# Substitutions in a minibinder against a Bosea GST N-terminal domain-containing protein

The binder covers a surface made largely of loops, with some helical segments, on a GST N-terminal domain-containing protein from an unclassified Bosea. This surface mixes hydrophobic and charged side chains and includes the C-terminal stretch of the sequence shown. The starting design is a helical minibinder of 79 residues.

Target sequence: MMILYCAPISPFARKVRMLTRHLGFEGDVEERFVDTAAPDATFFAANPLAKIPTLVTPQGQALFDSAVIAAYLDARAGNPLTPPGEACFAAKAYEALADGVMEAIVLIVYERRWREEAKREPRWVAHQEAKIARGLTRASETVVRPGHQLQIGDFSLAAALGYLDLRFEGTWRATFPDLEGWLTDFAAQVPAFEATRYHASSQRRA

Starting design: SLSPEEKAKLRKEYYDQYLAKARELRKAMEANKDDPEKQKKYQEQYRELQSAIVENPLYTEAQKDRVGADVYDLVYGHQ

A model of the two together, with the target as the first chain:
Amino acid sequence: MMILYCAPISPFARKVRMLTRHLGFEGDVEERFVDTAAPDATFFAANPLAKIPTLVTPQGQALFDSAVIAAYLDARAGNPLTPPGEACFAAKAYEALADGVMEAIVLIVYERRWREEAKREPRWVAHQEAKIARGLTRASETVVRPGHQLQIGDFSLAAALGYLDLRFEGTWRATFPDLEGWLTDFAAQVPAFEATRYHASSQRRA
Amino acid sequence: SLSPEEKAKLRKEYYDQYLAKARELRKAMEANKDDPEKQKKYQEQYRELQSAIVENPLYTEAQKDRVGADVYDLVYGHQ
Repeated sequence: MMILYCAPISPFARKVRMLTRHLGFEGDVEERFVDTAAPDATFFAANPLAKIPTLVTPQGQALFDSAVIAAYLDARAGNPLTPPGEACFAAKAYEALADGVMEAIVLIVYERRWREEAKREPRWVAHQEAKIARGLTRASETVVRPGHQLQIGDFSLAAALGYLDLRFEGTWRATFPDLEGWLTDFAAQVPAFEATRYHASSQRRA
Repeated sequence: SLSPEEKAKLRKEYYDQYLAKARELRKAMEANKDDPEKQKKYQEQYRELQSAIVENPLYTEAQKDRVGADVYDLVYGHQ
């Protein structure tokens, strides 16, 4: 039994939660939501940075960040999402690009949430927004290429776009219609995308 | 009936109220983290807060999800 420390809203956690479902590990993974009001000492022992996602393998090894976890899960499934040979490095670079976009979005969300307690810097926010725009432009070029096959970076990109839908009401769609079409196709190919979507009503039972 | 401007103002007022309540809940949970009975009470108040958001007729479904996520972050955020 693997243990996944996660949260319902985290896009990096959603990337991994989609992978566990898509690769057929859902029955082998116990999802544990991190509760900052009542910290789990077992979680801090597993990840001293207290970051999600964190995966504990059946052998008790703690794995983080999401890129390490994704590689572990894919390898455990026989590497269906990793191109063979030297092509794997282009796939890893694409995953890093999508993860970098996801990180930039998270930083903007946290800046808006905590602006009363910290000095806000408009140039820093604009820097993150520019990073997102450049990153999504490159991601669009990647995923629309004929012969593009499903890979780990696609789960990162889908999680990032879903997070933009959640936090910014999907305004990216007007700028990136090719990515909108791609996300529709990804969601049809990967049912885990809808299965991991955040709903406000899901918090009524927490 | 309310104008679009009046609806937007009310959505903002509700948003501010929801976030204020979320911050109060977070402070109460942290101050009483060793009291299981109070934690249960605060979790119930959190669920009531999320229900109020979900049931708010001024919000679209996307707005309910966004506001609910902001409330979740304030109450259970790991920073």

All structures and outcomes are computational predictions, and none is confirmed by experiment. Each trial makes one substitution in the binder and is compared with the reference, the best design up to that point.

## 1. p.Arg66Val

Upon p.Arg66Val, the complex is predicted to form far less readily. In helix 3, binder Arg66 lies against target Arg167 and forms a salt bridge with target Glu169. Valine has neither the reach nor the charge for this pairing, which may explain the loss, although the variant cannot be placed reliably on the target. The starting design remains the reference.

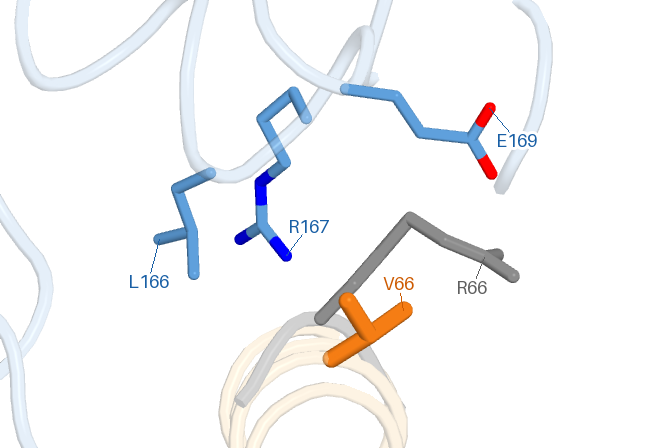
Binder p.Arg66Val, with the old side chain in gray, the new one in orange, and target Leu166, Arg167 and Glu169 in blue. In every panel, a dashed line is a polar contact in that particular model; the discussion ignores those that don't recur across predictions.

## 2. p.Ala69Met

In this binder, p.Ala69Met reduces predicted binding. Binder Ala69, in helix 3, nestles against target Ile9, Leu166 and Tyr198. Methionine matches their hydrophobic character but is probably too large for the space. The variant's position on the target is uncertain, and alanine stays.

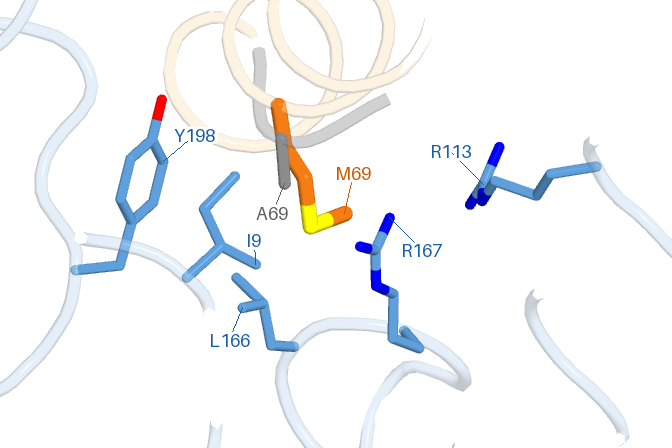
Binder p.Ala69Met with target Ile9, Leu166, Arg167 and Tyr198.

## 3. p.Arg66Phe

After p.Arg66Phe, the computed affinity is much lower. No dependable arrangement of the complex emerges. Phenylalanine offers more bulk than valine but likewise cannot pair with target Glu169, suggesting that hydrophobic bulk is no replacement for arginine's charge. The reference is unchanged.

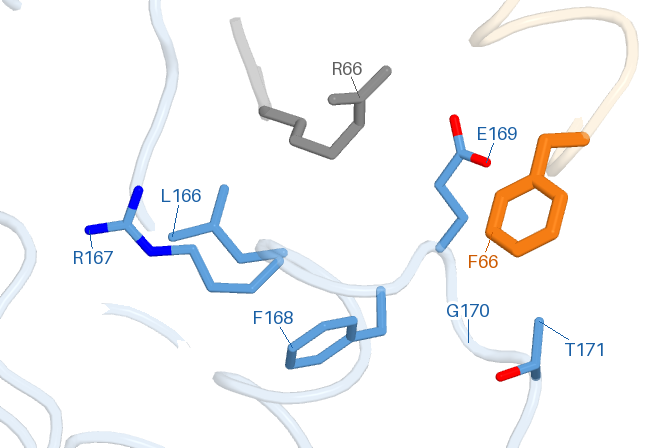
Binder p.Arg66Phe, overlaid on the reference pose, with target Leu166 through Thr171.

## 4. p.Thr60Asp

The prediction for p.Thr60Asp is a probable gain in affinity. Binder position 60 lies in the loop before helix 3, and neither residue makes a persistent contact with the target, so contacts do not explain the gain. The substitution is carried forward into the reference.

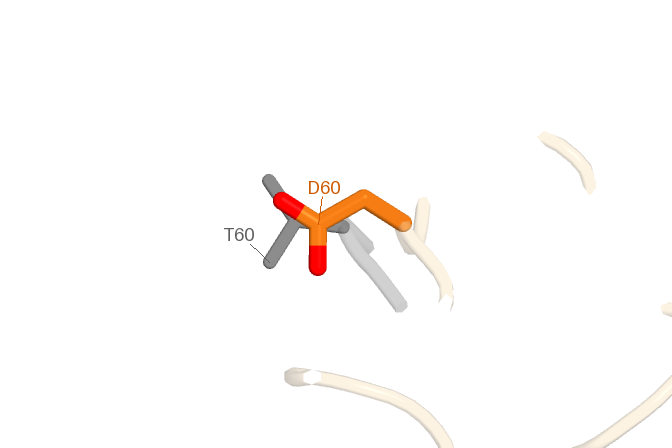
Binder p.Thr60Asp, with no target residue near enough to draw.

## 5. p.Glu48Leu

The p.Glu48Leu variant shows essentially unchanged binding in the prediction. Neither glutamate nor leucine engages the target consistently from this helix 2 position. Neighbouring binder Arg47 loses its packing against target Arg205 at no apparent net cost. The substitution is not kept.

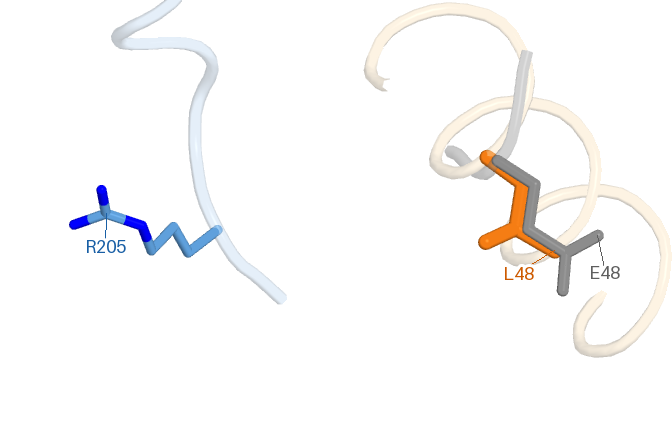
Binder p.Glu48Leu with target Arg205.

## 6. p.Arg47Tyr

Upon p.Arg47Tyr, the complex is expected to form less readily. Binder Arg47, in helix 2, rests against target Arg204 and Arg205, whereas tyrosine meets target Gln203 and Arg205. Binder Met29 gains contact with target Ala37, but binder Asp65 loses its salt bridge to target Arg197. A rigid ring may follow the target's tail less well than arginine, which stays.

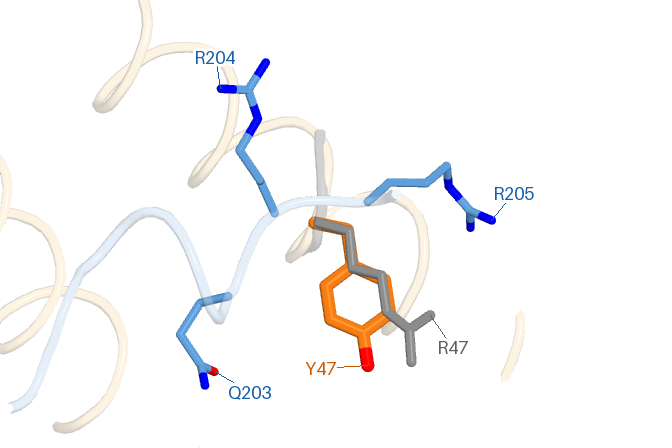
Binder p.Arg47Tyr with target Gln203, Arg204 and Arg205.

## 7. p.Glu48Lys

In this binder, p.Glu48Lys does not appreciably alter modelled binding. Lysine, like glutamate, finds no lasting partner on the target. Elsewhere, binder Asp70 gains a salt bridge to target Arg112, while binder Tyr46 loses its hydrogen bond to target Gln203. The position appears to tolerate even charge reversal, and the reference stands.

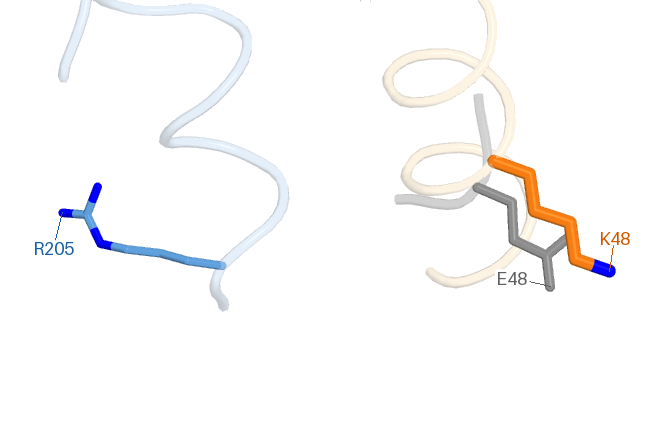
Binder p.Glu48Lys with target Arg205.

## 8. p.Gln50Met

After p.Gln50Met, the predicted affinity is higher. In helix 2, binder Gln50 lies against target Gln203, whereas methionine settles on target Ala200. A flexible, nonpolar side chain plausibly suits that alanine's methyl group. The gain comes despite the loss of binder Tyr46's hydrogen bond to target Gln203 and binder Asp65's salt bridge to target Arg197. The reference now carries p.Gln50Met + p.Thr60Asp.

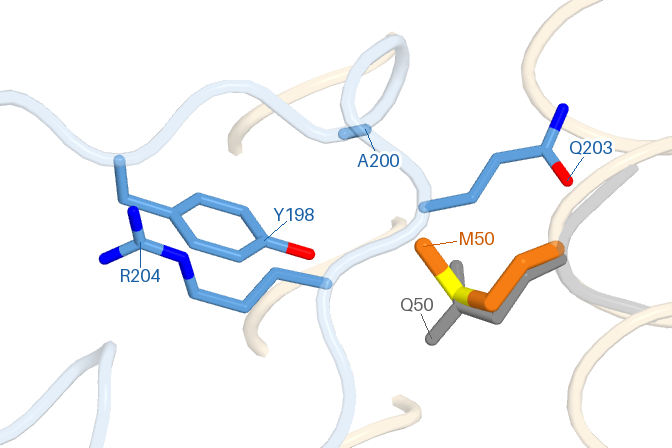
Binder p.Gln50Met with target Tyr198, Ala200, Gln203 and Arg204.

## 9. p.Ala69Val

For p.Ala69Val, the computation points to a large loss in affinity. In the current reference, binder Ala69 touches target Ile9 and Leu166, and valine adds target Arg167 and Tyr198. Binder Arg47 and Ser51 also gain hydrogen bonds to the backbone of target Arg205, so added contacts alone are a poor guide. As with methionine, a larger side chain probably keeps helix 3 from seating well. Alanine is retained.

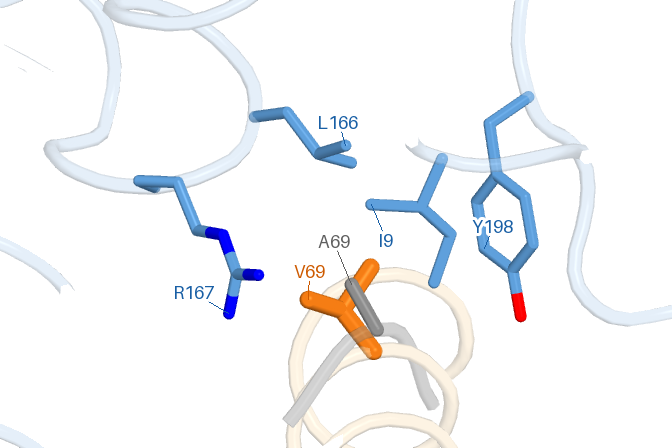
Binder p.Ala69Val with target Ile9, Leu166, Arg167 and Tyr198.

## 10. p.Arg66Glu

The p.Arg66Glu variant shows reduced predicted binding. The salt bridge to target Glu169 gives way to neighbouring negative charges, and binder Asp65 loses contact with target His199. New contacts, including a salt bridge from binder Glu48 to target Arg205, apparently do not compensate. Valine, phenylalanine and glutamate all remove the positive charge, the likely common cause of their losses. Arginine stays.

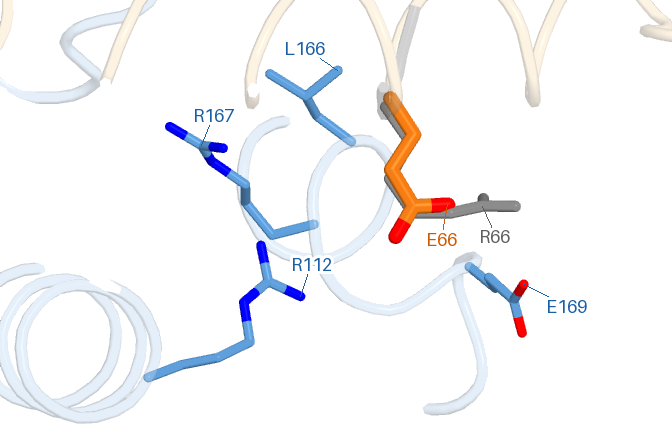
Binder p.Arg66Glu with target Arg112, Leu166, Arg167 and Glu169.

## 11. p.Asp73Trp

Upon p.Asp73Trp, the modelled complex forms less readily. Binder Asp73, in helix 3, touches target Arg113 and forms a salt bridge with target Arg167. Tryptophan spreads over target Val109, Tyr110 and Arg113, but this broader packing seems to be worth less than the lost charge pair. The reference is unchanged.

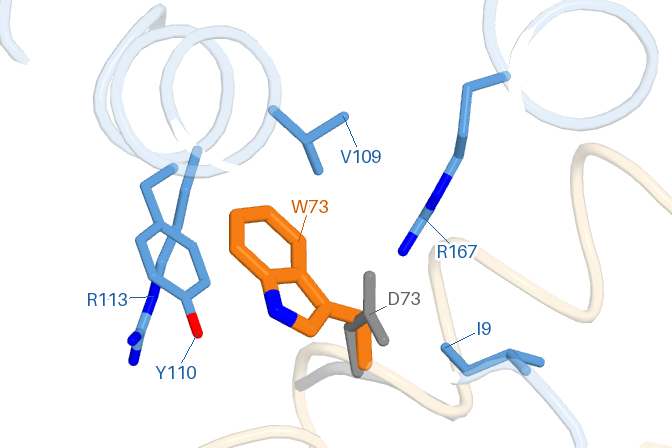
Binder p.Asp73Trp with target Val109, Tyr110, Arg113 and Arg167.

## 12. p.Asp73Arg

In this binder, p.Asp73Arg sharply reduces computed binding. The variant has no well-defined placement on the target. Like tryptophan, arginine removes the acidic partner of target Arg167, and its positive charge may also repel target Arg113 and Arg167. Aspartate is retained.

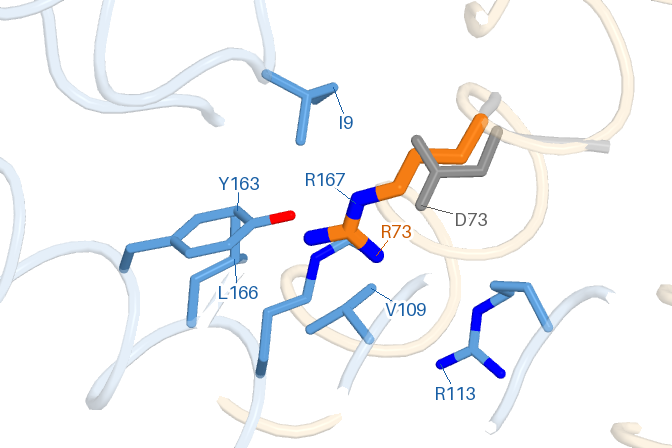
Binder p.Asp73Arg, overlaid on the reference pose, with target Val109, Arg113, Tyr163 and Arg167.

## 13. p.Gln39Arg

After p.Gln39Arg, the expected affinity is higher. Binder Gln39, in helix 2, has no stable target contact, and arginine only grazes target Ala38. In helix 1, however, binder Arg26 gains a hydrogen bond to the backbone of target Thr36, while binder Met29 and Glu30 come to rest on target Ala37. The benefit may therefore be indirect. The substitution joins the reference.

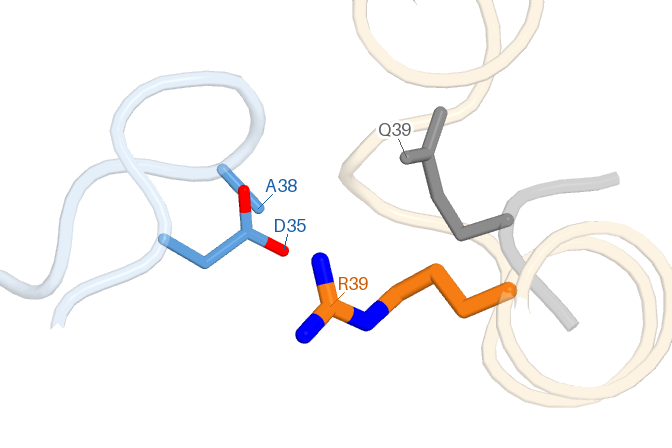
Binder p.Gln39Arg with target Asp35 and Ala38.

## 14. p.Arg26Ile

The prediction for p.Arg26Ile is a steep loss in affinity. Binder Arg26 hydrogen-bonds to the backbone and side chain of target Thr36 and lies against target Ala37. The shorter, nonpolar isoleucine keeps none of these contacts. Binder Glu30, Lys33 and Tyr46 also part from target Ala37, Ala38 and Gln203, respectively, suggesting that the arginine anchors its surroundings. The reference stands.

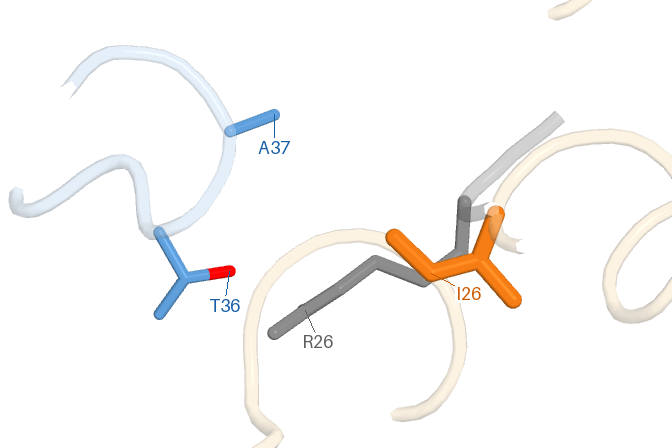
Binder p.Arg26Ile with target Thr36 and Ala37.

## 15. p.Met50Leu

The p.Met50Leu variant shows weaker modelled binding. Binder Met50 now reaches target Ala200, Gln203 and Arg204, whereas leucine, like the original glutamine, misses that alanine. Binder Ser51 and Glu55 gain contacts with target Arg204, but binder Arg26 releases target Thr36 and Ala37. Nonpolar reach seems to matter more than hydrophobicity alone, and methionine stays.

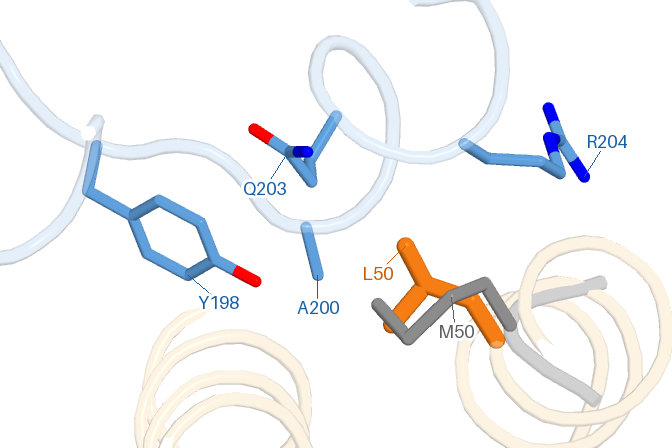
Binder p.Met50Leu with target Tyr198, Ala200, Gln203 and Arg204.

## 16. p.Gly77Asp

Upon p.Gly77Asp, the complex is predicted to form less readily. Binder Gly77, in the loop after helix 3, hydrogen-bonds through its backbone to target Thr36. Aspartate merely brushes target Thr36, Ala37 and Trp114, and binder Arg26 and Glu30 lose contacts with the same target loop. Glycine probably permits a closer backbone approach, and it is retained.

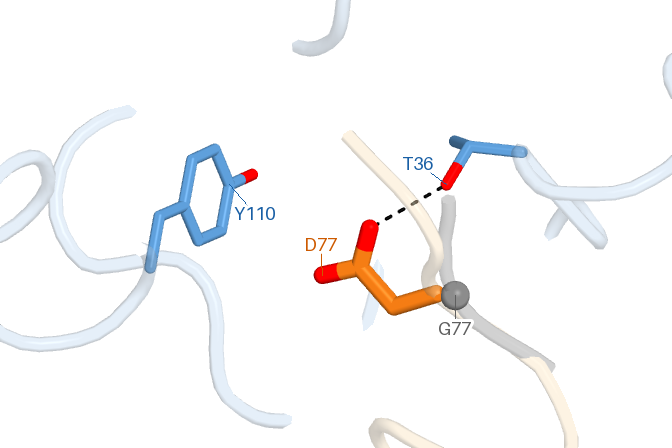
Binder p.Gly77Asp with target Thr36 and Tyr110.

## 17. p.Arg47Lys

In this binder, p.Arg47Lys reduces predicted binding. Lysine preserves the packing and backbone hydrogen bond with target Arg205 but, like tyrosine, loses target Arg204. Binder Arg39 and Ala69 gain contacts, while binder Arg26 and Glu30 leave target Ala37. Positive charge alone appears insufficient, perhaps because arginine's flat guanidinium group supplies the packing. The substitution is not kept.

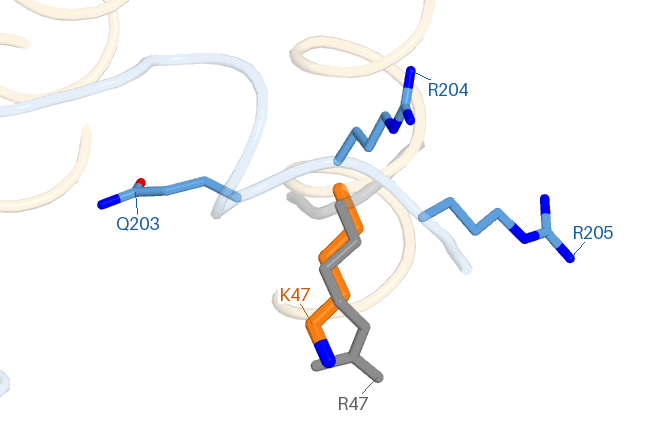
Binder p.Arg47Lys with target Gln203, Arg204 and Arg205.

## The final design and what the target favors

The best design carries p.Gln39Arg + p.Gln50Met + p.Thr60Asp. It is predicted to bind far better than the starting design, and its interface is modelled with confidence.

Final design: SLSPEEKAKLRKEYYDQYLAKARELRKAMEANKDDPEKRKKYQEQYRELMSAIVENPLYDEAQKDRVGADVYDLVYGHQ

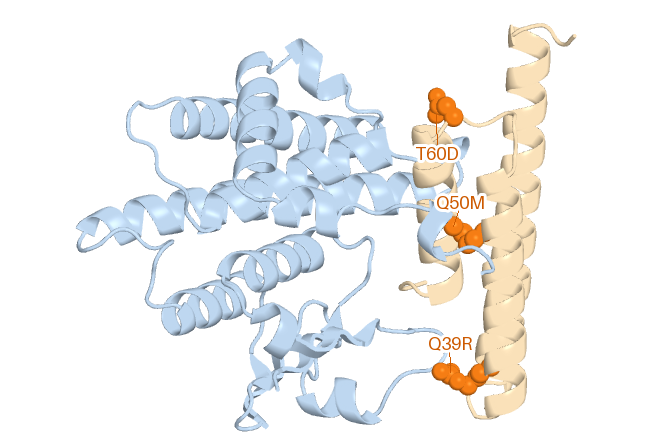
The final complex, with the target in pale blue, the binder in pale orange and the side chains that differ from the start as orange spheres.

Along binder helix 3, the predictions favor complementary charges around a small residue. Binder Arg66 pairs with target Glu169, binder Asp73 with target Arg113 and Arg167, and the untested binder Asp70 with target Arg167. Binder Ala69 fits against the hydrophobic patch of target Ile9, Leu166 and Tyr198.

The target's tail, from Ala200 to Arg205, is best served by long, flexible side chains: arginine at binder position 47 and methionine at 50. Target Thr36 favors hydrogen bonds from binder Arg26 and the backbone of binder Gly77. Binder Arg39 and Asp60 are preferred despite little or no direct contact, while binder position 48 accepts acidic, basic or nonpolar residues.

In the binder, the predictions argue against enlarging Ala69, removing or reversing the charge of Arg66 or Asp73, making position 26 nonpolar, or placing aspartate at 77. Even conservative exchanges, lysine at 47 or leucine at 50, are expected to weaken binding.